# Editing a minibinder against a bacterial HEPN domain-containing protein

The target is a bacterial HEPN domain-containing protein.

Target sequence: MTNIEYWLTSSKDDFDTTEKLFASKKYNHSLFFVHLALEKILKAIIVSKTNKPALPIHDLVRLAESVILKLSEEEKIQLAEISTFNVAARYDDYKLQFYKKATLDYATKWIEIAKKLYSRFEKLI

Starting binder sequence: SNKKILEELEEEYEQQEYESEEDEAIAIMKRAFLLVFRKRLKKGDEEDPEADAMLKEAMEDFQGMLKKYGVPPSKKEEALFKAVQ

Predicted complex (target, then binder):
């Protein structure tokens, strides 16, 4: 399996996990995995376009900028917010602050945004 | 000016290399705040309660991350926090 195939396959698996967790009403976990799905597809693009290993980071804006993706200001804000899901899940010791933020309405909005970004990014591989 | 301070912080972010996962976590929250701040600046004096709420939330998330790790905000960051309030 090539590095590109690895990142892409792992990304698709994380997106499937996102949808299953959402259906189970595990919204904070679903948002964590949607971040991973986007991170991994961006890493697949980086390897594909630069023939260099992707940086071992979670910051989606920095990953996208490393391949000079043409992002609107809105898309940058969206990727920046989605990047916070990773941080909130890993460092949530403030007694469920991210869990409380991750309502049905919030998760519905952000997963739909992430689906649009993911679809765009798939076309770049 | 707030625009100049914002530009300086944005440049610092672009030059930063992450030495730890904690440094990256702080930087991610900072970037989210700076991007929302820039969007709000472009609206100037236009009333936008939703944008104001987004900006306040992004600021509080960034401040919370700084407090979590015992990292005081820089003078530039403090100036932008005051501008939000």

None of these binders has been made or assayed; all structures and outcomes are computed predictions.

## Design 1: K39A

The starting binder is the first template. Its Lys39, in helix 2, rests against target Ile77 and here becomes alanine. Predicted binding is essentially unchanged, and the template stays. Ala39 only grazes Ile77, suggesting that the longer side chain contributes little.

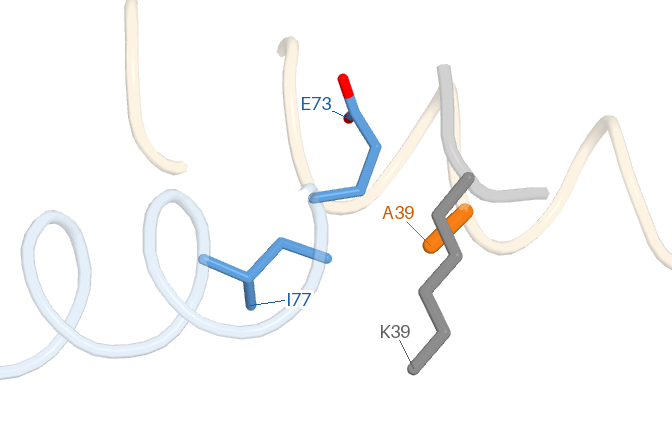
K39A beside target Glu73 and Ile77, with the old side chain gray, the new one orange and target residues blue. Each close-up shows one of several predicted models, with close polar atoms joined by dashes; the text follows the consensus of the predictions, so the two can differ.

## Design 2: E24K

Lysine replaces Glu24 of binder helix 2, which lies against target Ile57 and His58 and hydrogen-bonds to the backbone of His58 and Asp59. The edit is computed to be strongly unfavorable and is dropped. The variant cannot be placed reliably. Probably the target loop needs a hydrogen-bond acceptor, which lysine's side chain cannot supply.

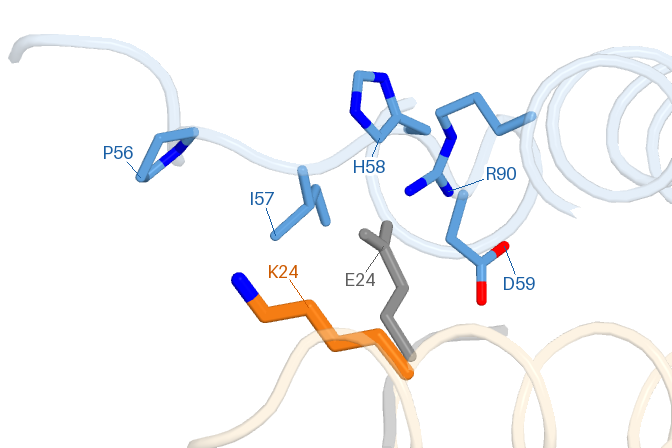
E24K overlaid on the template's pose, near target Ile57, His58 and Asp59.

## Design 3: E14S

Glu14, in binder helix 1, sits near another negative charge, target Glu65. With serine here, the design ranks about level, so the template stands. Ser14 just brushes target Arg62, and any repulsion removed seems minor.

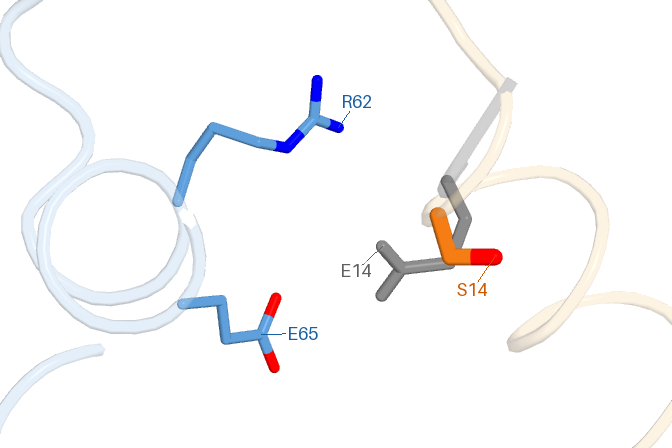
E14S with target Arg62 and Glu65.

## Design 4: Y18M

Methionine replaces the binder's loop residue Tyr18, which contacts target Ile57 and Arg62 and hydrogen-bonds to Asp59 and Arg62. Predicted binding is about the same, and tyrosine stays. Met18 scarcely reaches Arg62, so those hydrogen bonds appear dispensable, perhaps because water can replace them.

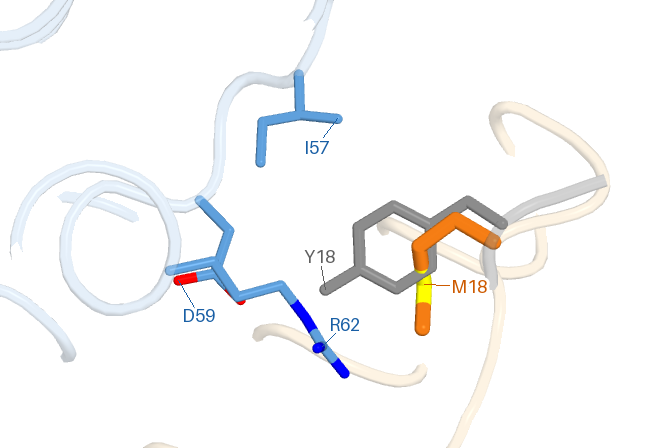
Y18M with target Ile57, Asp59 and Arg62.

## Design 5: M29S

Met29, in binder helix 2, covers target Thr84 and Val87 and is changed to serine. The design ranks far lower and is set aside. Ser29 makes no lasting contact with the target. Lost packing is one possible cause; serine's polarity and weak preference for helices are others.

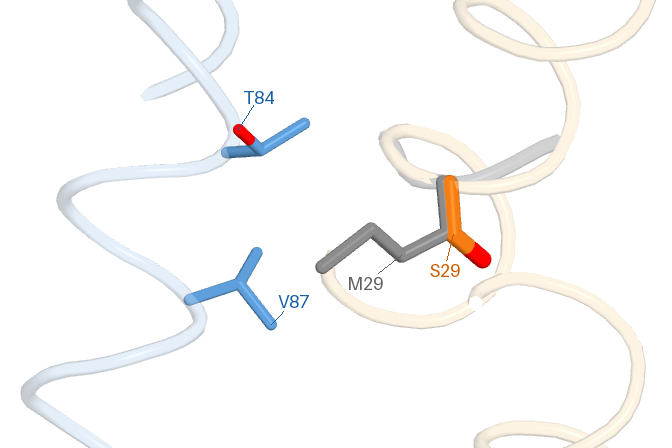
M29S with target Thr84 and Val87.

## Design 6: A25V

Ala25 of binder helix 2, nestled against target Val87 and Tyr91, grows to valine. Predicted binding is reduced, so alanine remains. Valine touches the same residues, leaving the result unexplained by contacts alone. Its branched side chain may crowd the site or suit the helix less well.

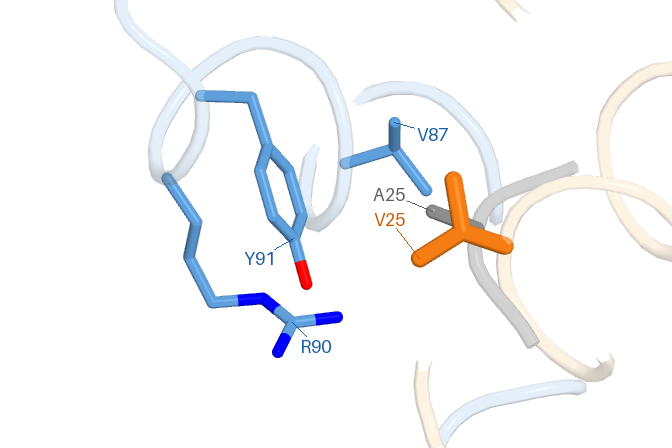
A25V with target Val87, Arg90 and Tyr91.

## Design 7: E21F

Phenylalanine replaces Glu21 of binder helix 2, which forms a salt bridge with target Arg90. The result is inferior by the score and is not kept. The ring meets target His58, Arg90 and Tyr91, but this packing apparently cannot make up for losing an acid near the arginine.

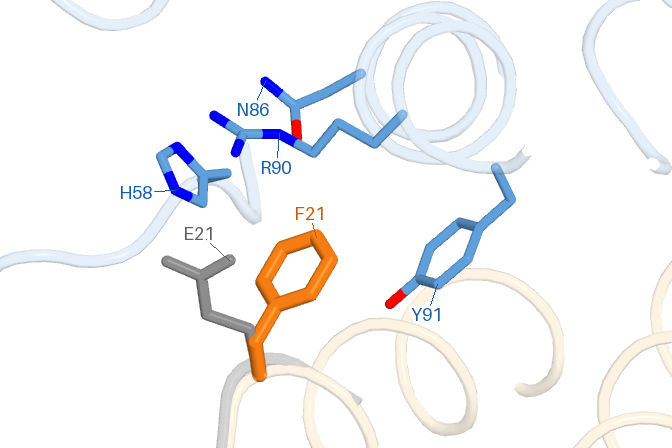
E21F with target His58, Arg90 and Tyr91.

## Design 8: M65W

Met65, in binder helix 3, touches target Val87 and becomes tryptophan. The design ranks alongside the template, which stays. Trp65 reaches both Val87 and Tyr91 on the target, while binder Ala25 and Lys68 lose contact with Tyr91, and Lys68 loses its salt bridge to target Asp93. Gains and losses may cancel.

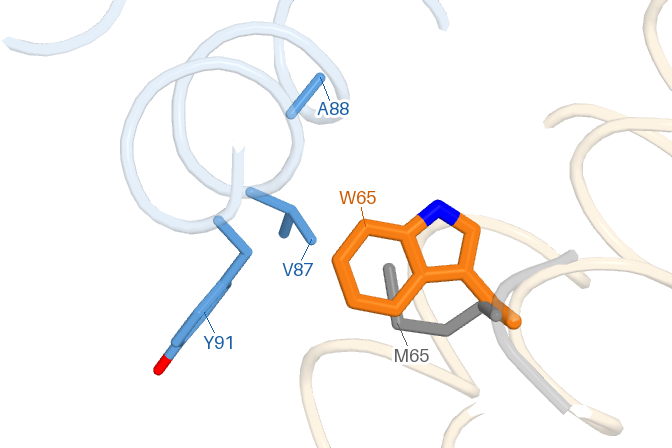
M65W with target Val87, Ala88 and Tyr91.

## Design 9: I28N

Ile28 of binder helix 2 sits among target Asp59, Ser83, Thr84 and Val87. Changing it to asparagine is computed to be highly unfavorable, and isoleucine is retained. No dependable pose emerges. The two residues are similar in size, so the likely problem is burying a polar amide where a hydrocarbon fits.

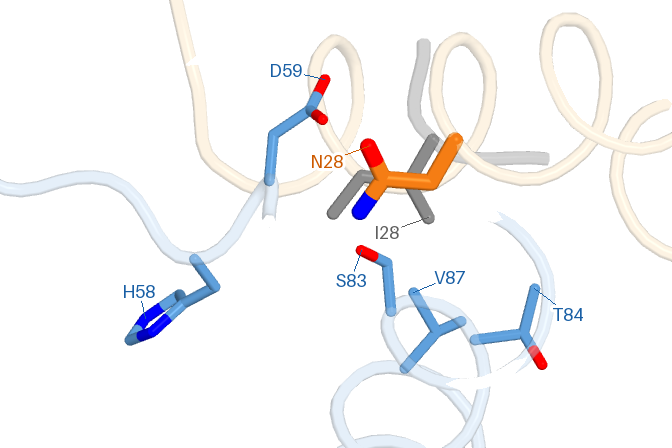
I28N with target Asp59, Ser83, Thr84 and Val87.

## Design 10: Y13L

Leucine replaces Tyr13 of binder helix 1, which hydrogen-bonds to target Asp59, leans on target Arg62 and shares a backbone hydrogen bond with it. Predicted binding is greatly improved, and this becomes the template.

Leu13 keeps only the backbone bond. Meanwhile, binder Arg31 switches its salt bridge from target Glu65 to Asp59, moving away from target Lys76 and nearer Arg62. Removing the tyrosine plausibly frees Asp59 for a charged partner, so the benefit may come through another binder residue.

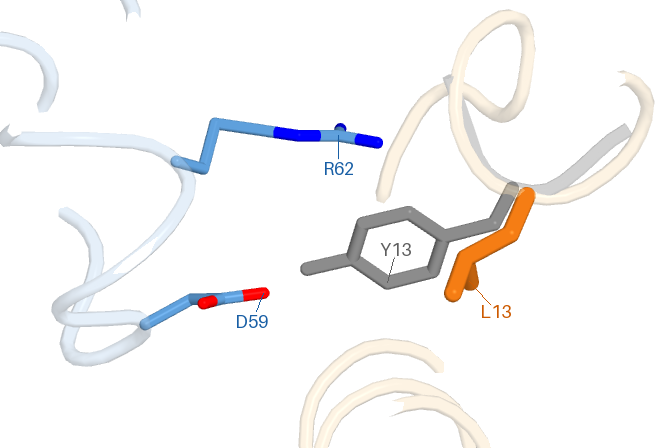
Y13L with target Asp59 and Arg62.

## Design 11: E14R

On the Y13L template, binder Glu14, still near target Glu65, becomes arginine. Predicted binding is effectively unchanged, and the edit is left out. Arg14 skims target Arg62 without pairing with Glu65. As with serine, charge here seems to matter little.

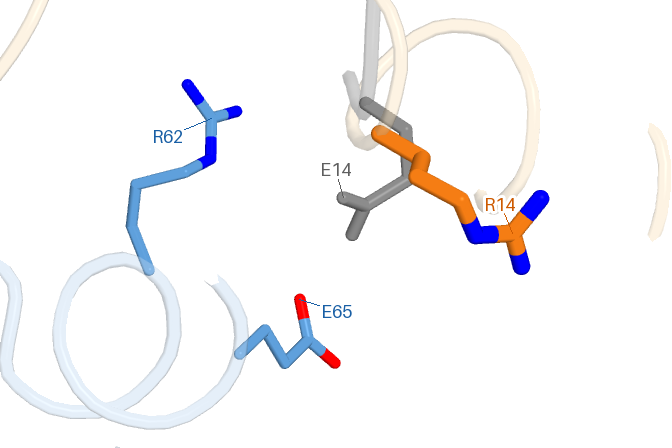
E14R with target Arg62 and Glu65.

## Design 12: K42Y

Tyrosine replaces Lys42 of binder helix 2, which lies against target Glu73 in a salt bridge. The edit is computed to be roughly neutral and is not adopted. Tyr42 finds no consistent partner, suggesting that the bridge is worth little, as is common for exposed ion pairs.

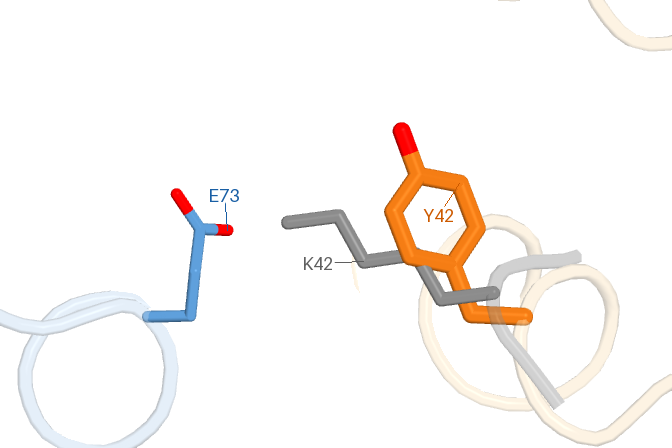
K42Y with target Glu73.

## Design 13: D61F

Asp61, in binder helix 3, pairs with target Lys101 and is changed to phenylalanine. The ranking hardly moves, and the template holds. Phe61 settles against target Tyr94 and makes a backbone hydrogen bond to it, apparently an even trade for the salt bridge.

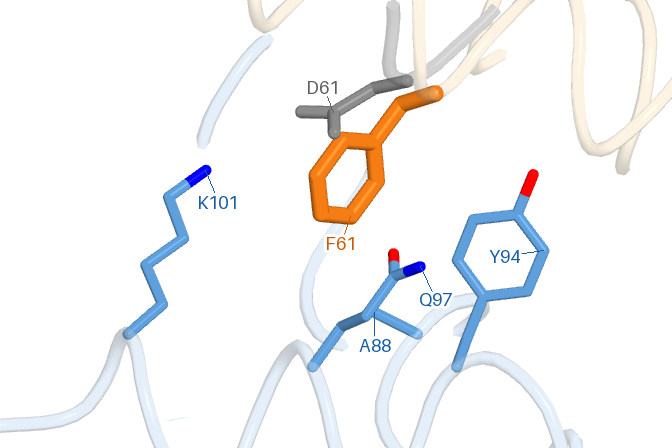
D61F with target Tyr94, Gln97 and Lys101.

## Design 14: R31E

Glutamate replaces Arg31 of binder helix 2, which bridges to target Asp59, touches Val61 and lies near Arg62. Predicted binding is sharply reduced, so arginine stays. The variant's placement is uncertain, but the reversal would probably turn attraction to Asp59 into repulsion.

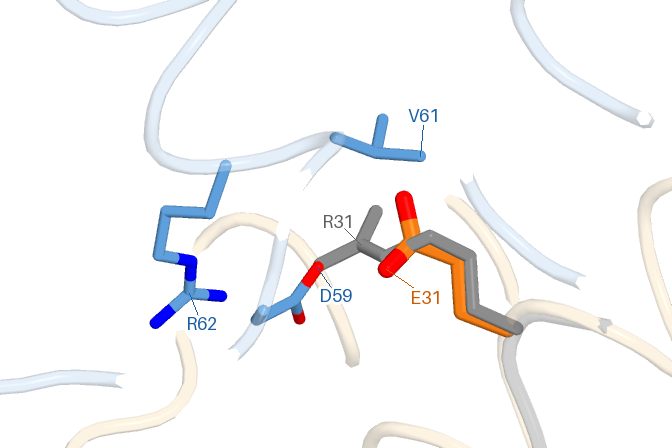
R31E overlaid on the template's pose, near target Asp59, Val61 and Arg62.

## Design 15: Y69F

Tyr69, in binder helix 3, rests on target Tyr91; phenylalanine removes only its hydroxyl. The design is superior by the score, making Y13L/Y69F the template.

Phe69 keeps the contact, and binder Met65 now also meets Tyr91. Elsewhere, binder Glu21 trades its salt bridge with target Arg90 for a backbone hydrogen bond, and binder Asp61 loses its bridge to target Lys101. A more hydrophobic setting for Tyr91 may explain the gain, though several contacts shift together.

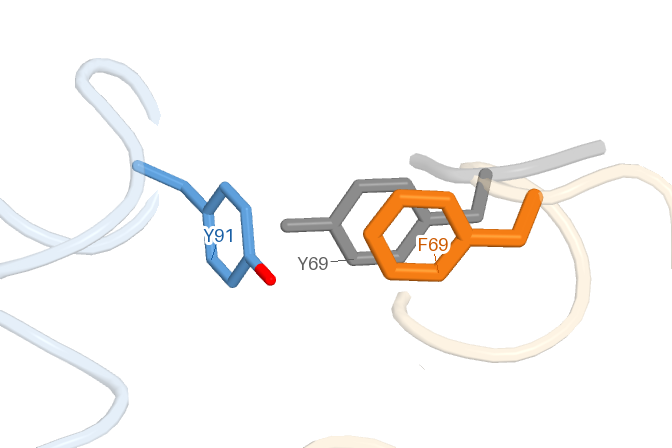
Y69F with target Tyr91.

## Design 16: K42R

Binder Lys42, paired with target Glu73, now becomes arginine. The design ranks about even, leaving the template in place. Arg42 keeps the salt bridge and adds packing against Glu73. Taken with the tyrosine variant, this suggests a tolerant position.

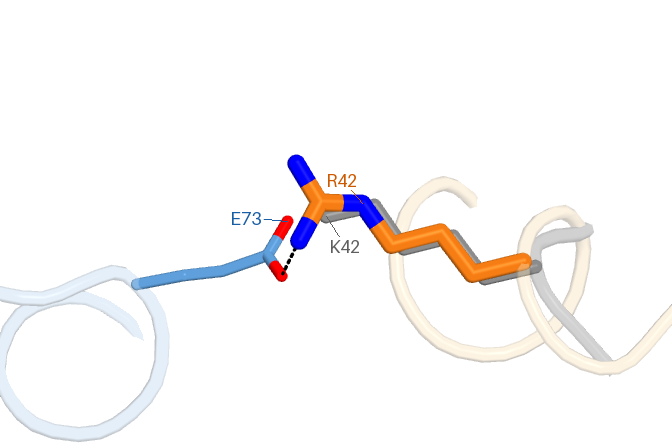
K42R with target Glu73.

## Design 17: A32R

Arginine replaces Ala32 of binder helix 2, which only just reaches target Ala80 and Thr84. The edit is computed to be favorable and joins the template. Arg32 lies along target Ala80 and Glu81 and forms a salt bridge with Glu81. These contacts presumably outweigh its closeness to the target's positive Lys101.

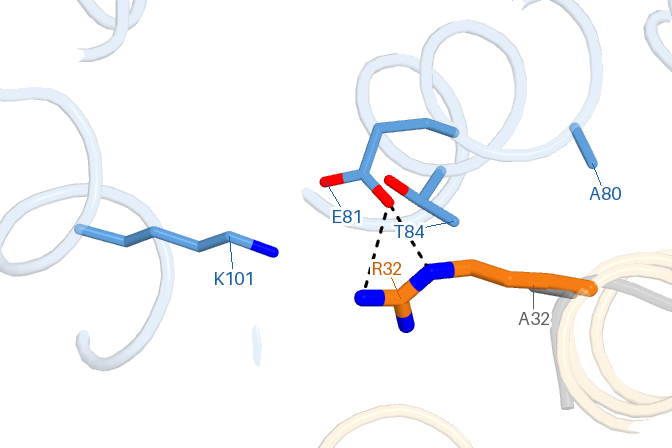
A32R with target Ala80, Glu81, Thr84 and Lys101.

## Design 18: E57D

Glu57 of binder helix 3 bridges to target Lys101 while sitting near target Glu81. Shortening it to aspartate leaves predicted binding about unchanged, and glutamate stays. Asp57 has the same charged neighbors, so the balance of attraction and repulsion is probably preserved.

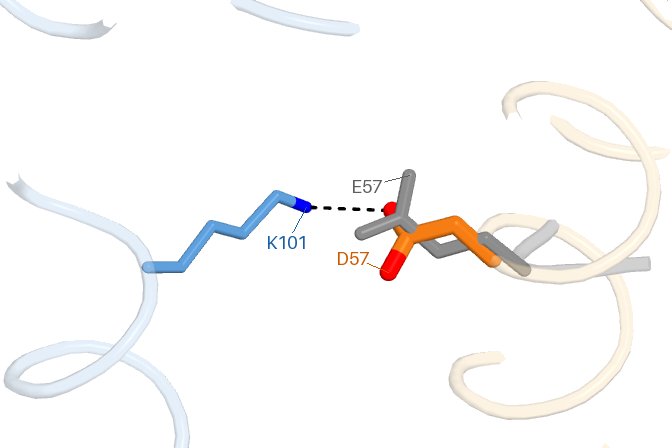
E57D with target Lys101.

## Design 19: M29A

Binder Met29, now touching target Thr84, Val87 and Tyr94, is cut back to alanine. The design is comparable by the score, and the template is retained.

Like serine earlier, Ala29 has no persistent target contact, so lost packing alone cannot explain both results. Alanine may be tolerated because it is nonpolar and favors helices. However, the templates differ, and the intervening edits could also cushion the loss.

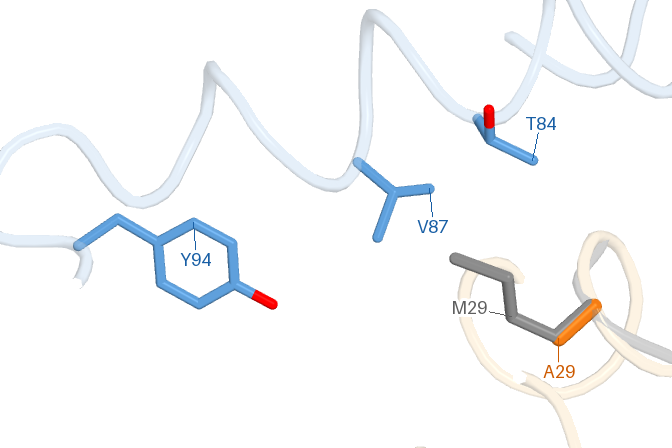
M29A with target Thr84, Val87 and Tyr94.

## The resulting binder: Y13L/Y69F/A32R

The best design overall carries Y13L/Y69F/A32R. It ranks far higher than the start, and its interface is modelled with confidence.

Final binder sequence: SNKKILEELEEELEQQEYESEEDEAIAIMKRRFLLVFRKRLKKGDEEDPEADAMLKEAMEDFQGMLKKFGVPPSKKEEALFKAVQ

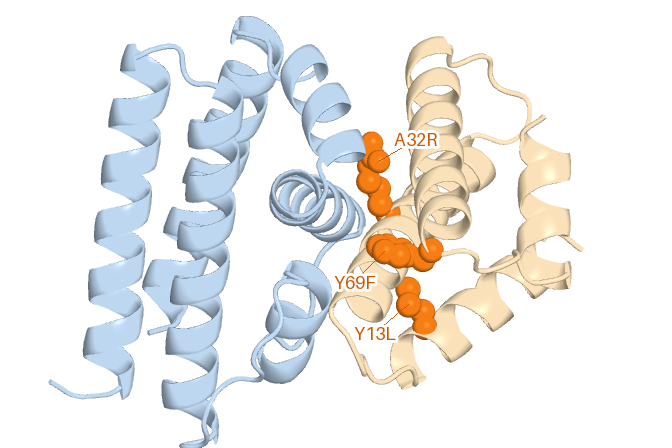
The final complex, with the target pale blue, the binder pale orange and the Y13L/Y69F/A32R side chains as orange spheres.

## What this target wants from a binder

The predictions favor an interface carried by binder helix 2: an acid at position 24 for the backbone of target His58 and Asp59, a hydrophobic side chain at 28 beside target Thr84 and Val87, and arginine at 31 and 32 for target Asp59 and Glu81, respectively. Around this core, they prefer leucine to tyrosine at binder position 13, glutamate to phenylalanine at 21, and a small alanine at 25 with phenylalanine at 69 against target Tyr91. Position 29 accepts methionine or, in the final setting, alanine.

The edits tried at binder positions 14, 18, 39, 42, 57, 61 and 65 make little computed difference. The predictions argue against valine at 25, and most strongly against reversing the charge at 24 or 31, or placing polar asparagine at 28 or serine at 29.